User: The target is a PPC domain-containing protein from Bacillota: MANLYVKKMEGHSGRRLAFRLAYGCDLLEALQGIVEEADVLFGSINFLGAVQKARVGYYLQDEKRFITLDLDEPMEILSGLGNVSLKDGKPFVHAHVTFLDRTGTIRGGHLLPGTIVFAGEVFIEELELPAPPERVDDPVTGLSLWE

The starting antibody Fv, numbered sequentially along its heavy (HC) and light (LC) chains, is: VH: DVQLQESGPSLVKPSQTLSLTCSVTGDSARRMDLSWIRKFPGNRLEYMGYVLRRGNTDYNPSLKSRISITRDTSKNQYYLDLNSVTTEDTATYYCANGALKYWGQGTLVTVSA VL: DIVLTQSPATLSVTPGNSVSLSCRASQSVGNSLHWYQQKSHESPRLLIKAASTRMSGIPSRFSGSGSGTDFTLSINSVETEDFGMYFCQQDESPIWTFGGGTKLEIK

Expert: All structures and binding outcomes here are computed predictions, not measurements.

User: Is HC Y50W/R53E/A99K predicted to strengthen or weaken binding?

Expert: To weaken it greatly, leaving no reliable pose. In the starting template, HC Y50 hydrogen-bonds to target H12, and HC R53 forms a salt bridge with target D39. Glutamate may repel that aspartate, though the three mutations cannot be separated.

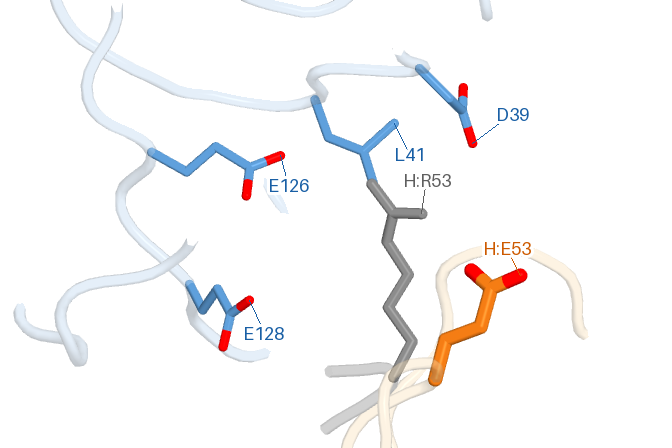
HC R53E is shown near target D39, L41, E126 and E128, with the old side chain gray, the new orange and the target blue. These views use one predicted model apiece and draw its polar contacts as dashes; the description keeps to bonds found in a majority of the models.

User: Does HC L52A/G98E improve complementarity?

Expert: No, predicted binding is far worse, and the complex is uncertain. HC L52 rests against target E128, L129 and P130. Alanine probably leaves a gap there, while HC E98 may crowd target P130.

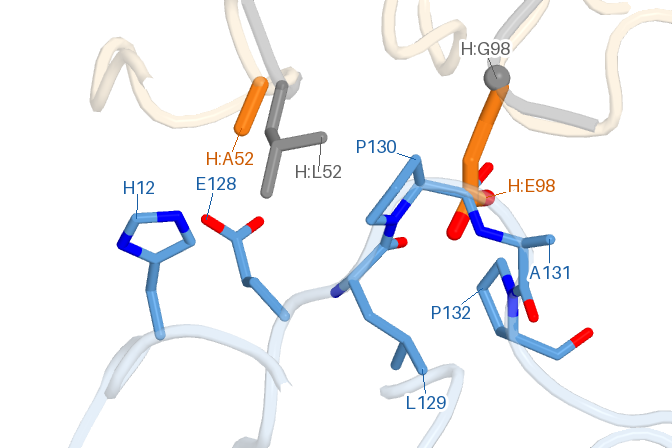
HC L52A/G98E is overlaid on the template's pose near target E128 to P132.

User: Does HC D33N with LC S93T gain or lose affinity?

Expert: It gains predicted affinity and becomes the template. HC D33, in CDR-H1, only grazes the target, whereas asparagine hydrogen-bonds to the backbone of target L129 and P130. Its amide can donate hydrogen bonds, which aspartate normally cannot. That is the likelier cause, since LC position 93 stays marginal.

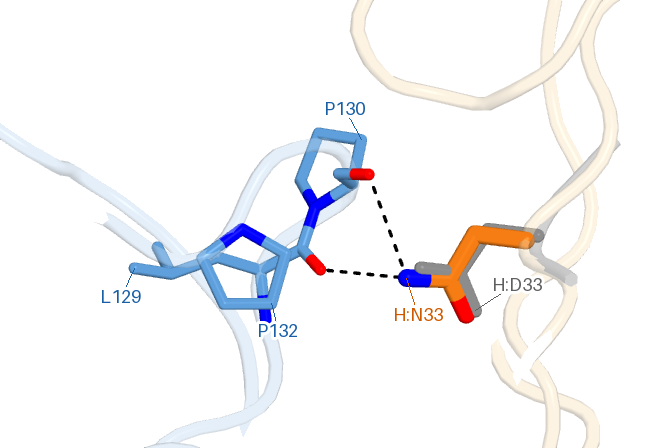
HC D33N is shown beside target L129 and P130.

User: Give a verdict on LC S28L/P94L/W96V: tighter, looser or the same?

Expert: Tighter in the prediction, so all three are kept. In CDR-L3, LC L94 retains proline's contact with target E10 and also reaches P130, which LC position 96 releases. LC L28 makes no lasting contact. Target E147 and K8 gain interactions elsewhere, so the benefit may be partly indirect.

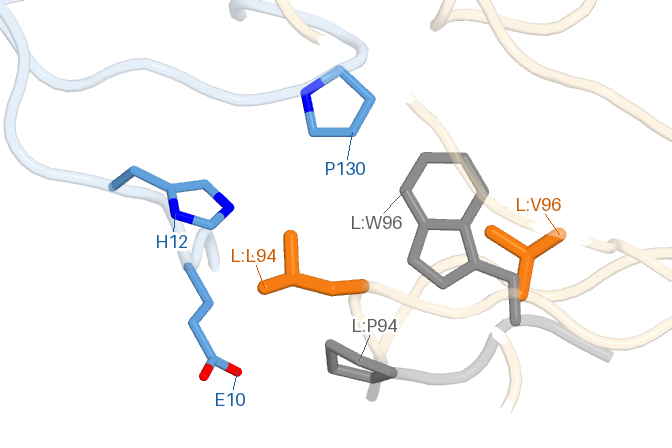
LC P94L/W96V is shown with target E10, H12 and P130.

User: Should HC N56V/G98T strengthen or weaken binding?

Expert: It is predicted to weaken it, so the template stays. HC V56 still touches target H12, and HC T98 adds a hydrogen bond to the target P130 backbone. However, HC N33 and L52 lose packing, suggesting that threonine displaces its neighbours.

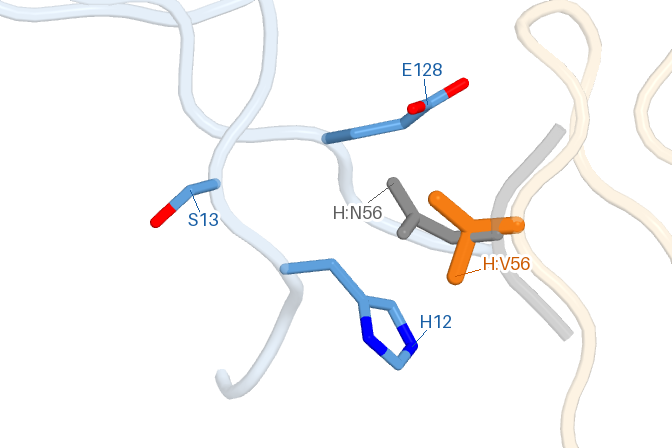
HC N56V is shown near target H12 and E128.

User: Does LC G30D/E92D improve the fit?

Expert: No, predicted binding is about unchanged, and neither is kept. The shorter LC D92 preserves the salt bridge to target K8 but loses the hydrogen bond to target Y5. LC position 30 remains peripheral.

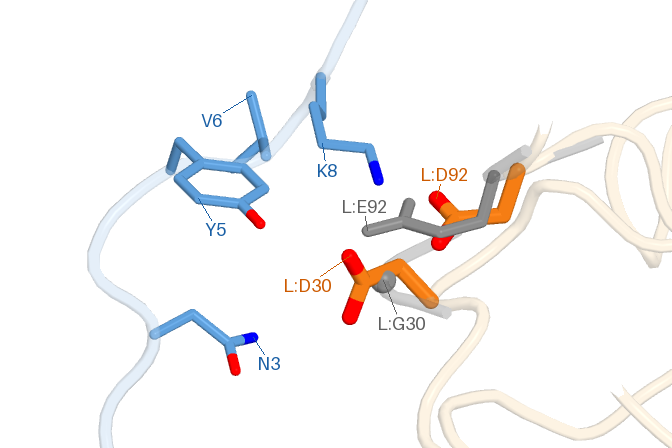
LC G30D/E92D is shown with target Y5, V6 and K8.

User: Does HC N33V/Y50F/G98A gain or lose affinity?

Expert: It loses a great deal of predicted affinity. All three new side chains touch target P130, but valine drops the backbone hydrogen bonds, and phenylalanine lacks the hydroxyl that bonds to target H12. Nonpolar contact apparently cannot replace these bonds, though HC A98 may also contribute.

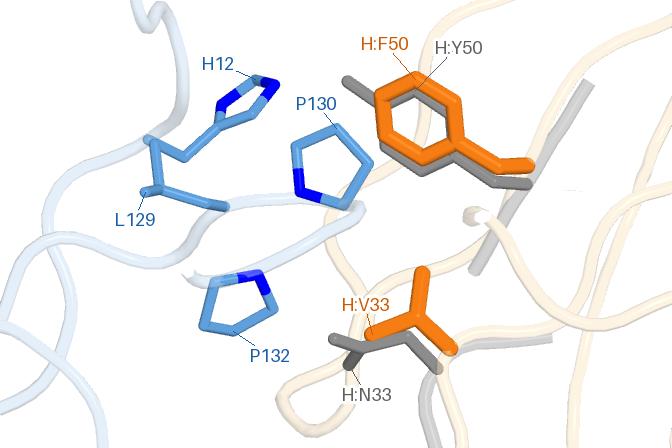
HC N33V/Y50F is shown with target H12, L129 and P130.

User: Is HC R54K/G98T tighter, looser or the same?

Expert: Much looser, as modelled. HC K54 keeps the salt bridge to target E126, and HC T98 again bonds to the P130 backbone, but HC R31 loses target L41 and G89. The local contacts do not explain so large a drop.

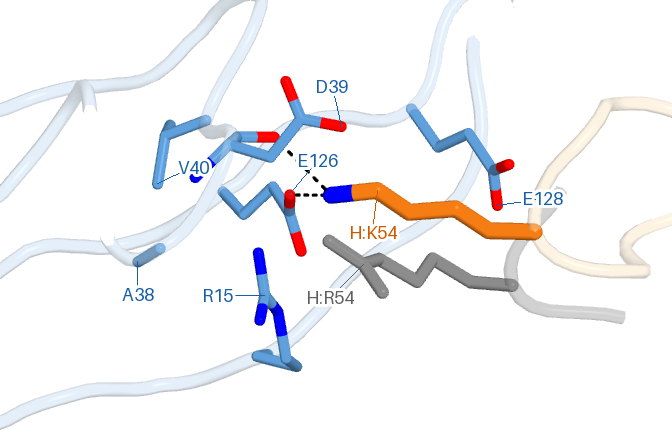
HC R54K is shown near target R15, E126 and E128.

User: Will HC Y50N/L52E with LC S32R strengthen or weaken binding?

Expert: It is predicted to weaken it sharply, with no dependable placement. HC Y50 and L52, in CDR-H2, cover target H12 and P130. Polar replacements probably sacrifice that packing and put an acid beside target E128.

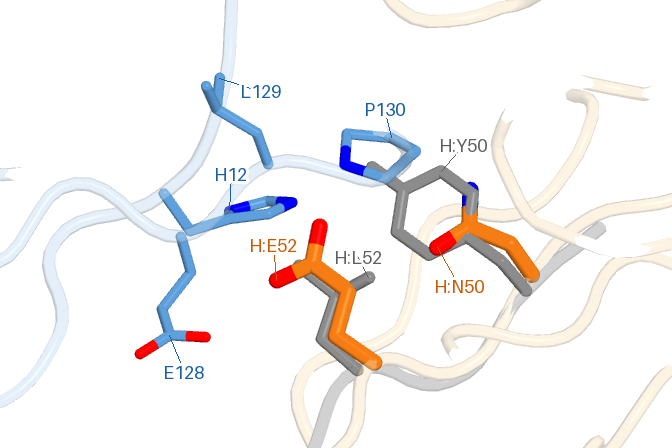
HC Y50N/L52E is shown with target H12, E128 and P130.

User: Does HC R53M/R54P/G98F improve complementarity?

Expert: No, predicted binding falls steeply and the pose is uncertain. Between them, the template's arginines pair with target D39, E126 and E128. Removing both charges likely leaves this acidic patch unmatched, while proline may distort the loop and phenylalanine may clash.

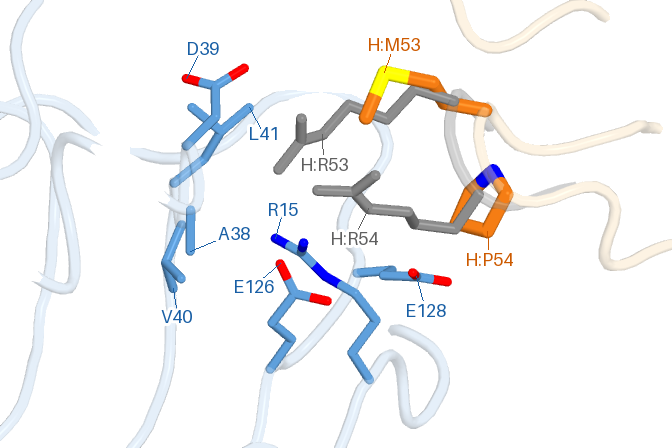
HC R53M/R54P is shown near target D39, E126 and E128.

User: Does HC N56I with LC E92T gain or lose affinity?

Expert: It gains predicted affinity and becomes the template. HC I56 keeps contact with target H12 and also lies against E128, plausibly offering a broader nonpolar surface. LC T92 still touches target K8, though the salt bridge and the bond to target Y5 disappear. Either mutation could drive the gain.

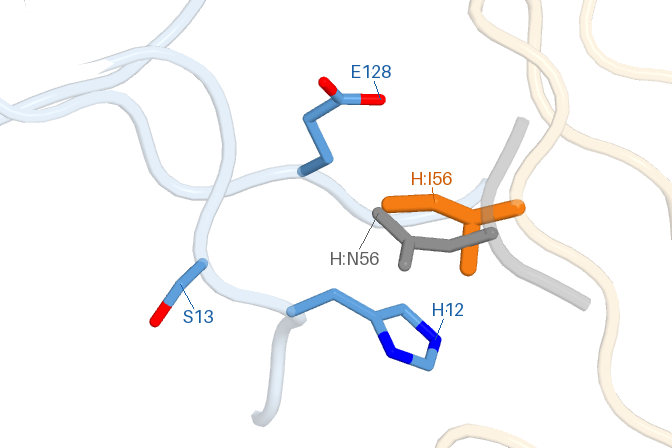
HC N56I is shown beside target H12 and E128.

User: What is the verdict on HC N33E/R54W with LC L94K?

Expert: Looser, by prediction. HC W54 and LC K94 retain their predecessors' packing partners, but HC E33 loses the bonds to the target L129 and P130 backbone, consistent with a need for a donor. HC R31 also loses target D39, L41 and G89.

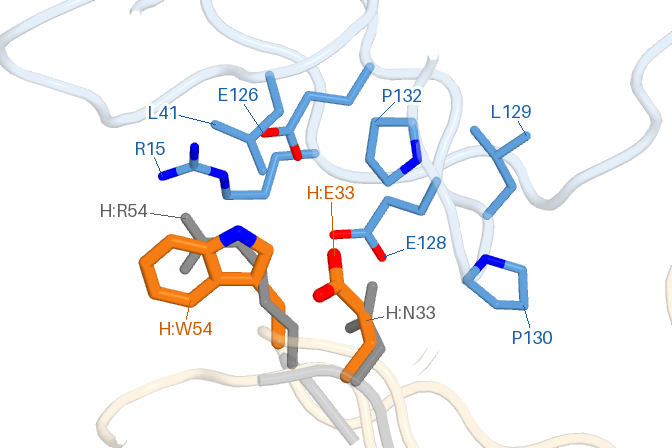
HC N33E/R54W is shown with target R15, E128, L129 and P130.

User: Is HC R30S with LC V96F expected to strengthen or weaken binding?

Expert: Neither; predicted binding stays about level, and the template stands. Serine gives up a salt bridge to target D39, while phenylalanine reaches target P130, which valine does not. The effects may cancel, or both may be small.

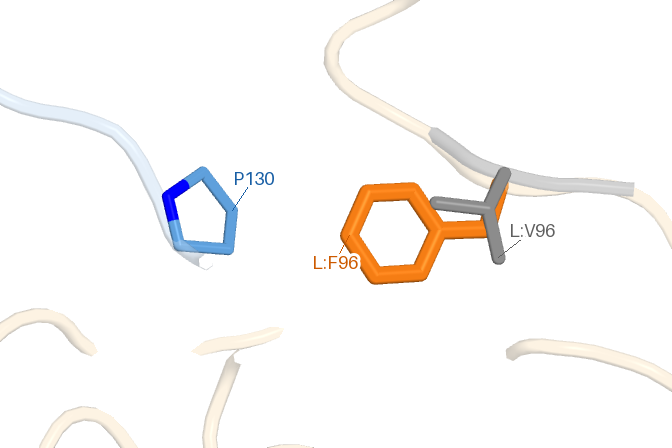
LC V96F is shown beside target P130.

User: Does HC G98L with LC L94F improve the fit?

Expert: No, predicted binding is far worse, without a trustworthy pose. HC G98, in CDR-H3, skims target P130 and A131, while LC L94 sits against target E10 and H12. Either site may lack room for more bulk.

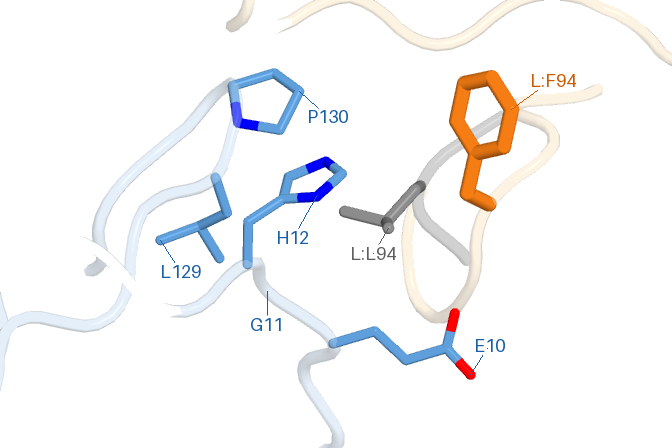
LC L94F is overlaid on the template's pose near target E10, H12 and P130.

User: Does HC R30N with LC S32R gain or lose affinity?

Expert: It loses predicted affinity. LC S32 hydrogen-bonds to target K7, whereas arginine touches K7 and M9 but brings like charges together. HC N30 loses the salt bridge to target D39. The mutant containing HC R30S tolerates that loss, so repulsion seems the likelier cause.

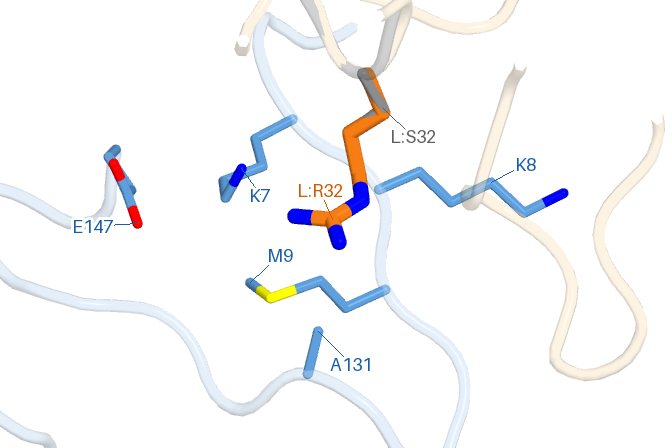
LC S32R is shown near target K7 and M9.

User: Which design is best overall, and what does this target want?

Expert: The best carries HC D33N/N56I and LC S28L/E92T/S93T/P94L/W96V. It has a confidently modelled interface and is predicted to bind far better than the start: VH: DVQLQESGPSLVKPSQTLSLTCSVTGDSARRMNLSWIRKFPGNRLEYMGYVLRRGITDYNPSLKSRISITRDTSKNQYYLDLNSVTTEDTATYYCANGALKYWGQGTLVTVSA VL: DIVLTQSPATLSVTPGNSVSLSCRASQLVGNSLHWYQQKSHESPRLLIKAASTRMSGIPSRFSGSGSGTDFTLSINSVETEDFGMYFCQQDTTLIVTFGGGTKLEIK

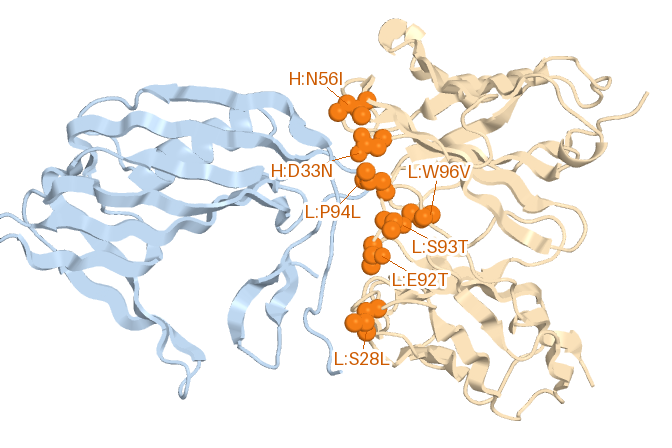
The final complex shows the target in pale blue, the binder in pale orange and the mutated side chains as orange spheres.

The predictions favor a close fit around target H12 and E128 to P130. That means a hydrogen-bond donor such as asparagine at HC 33, tyrosine at HC 50, and aliphatic side chains at HC 52, HC 56 and LC 94. They also favor keeping arginines at HC 31, 53 and 54, facing the acidic target residues D39, E126 and E128. Around this core, the small polar LC S32 meets target K7, and LC K49 pairs with target E147. LC 92 appears not to need a charge.

They disfavor acids at HC 33, 52 or 53, positive charge beside target K7, and anything larger than glycine at HC 98. Every mutant combines several mutations, so these preferences for single positions remain inferences.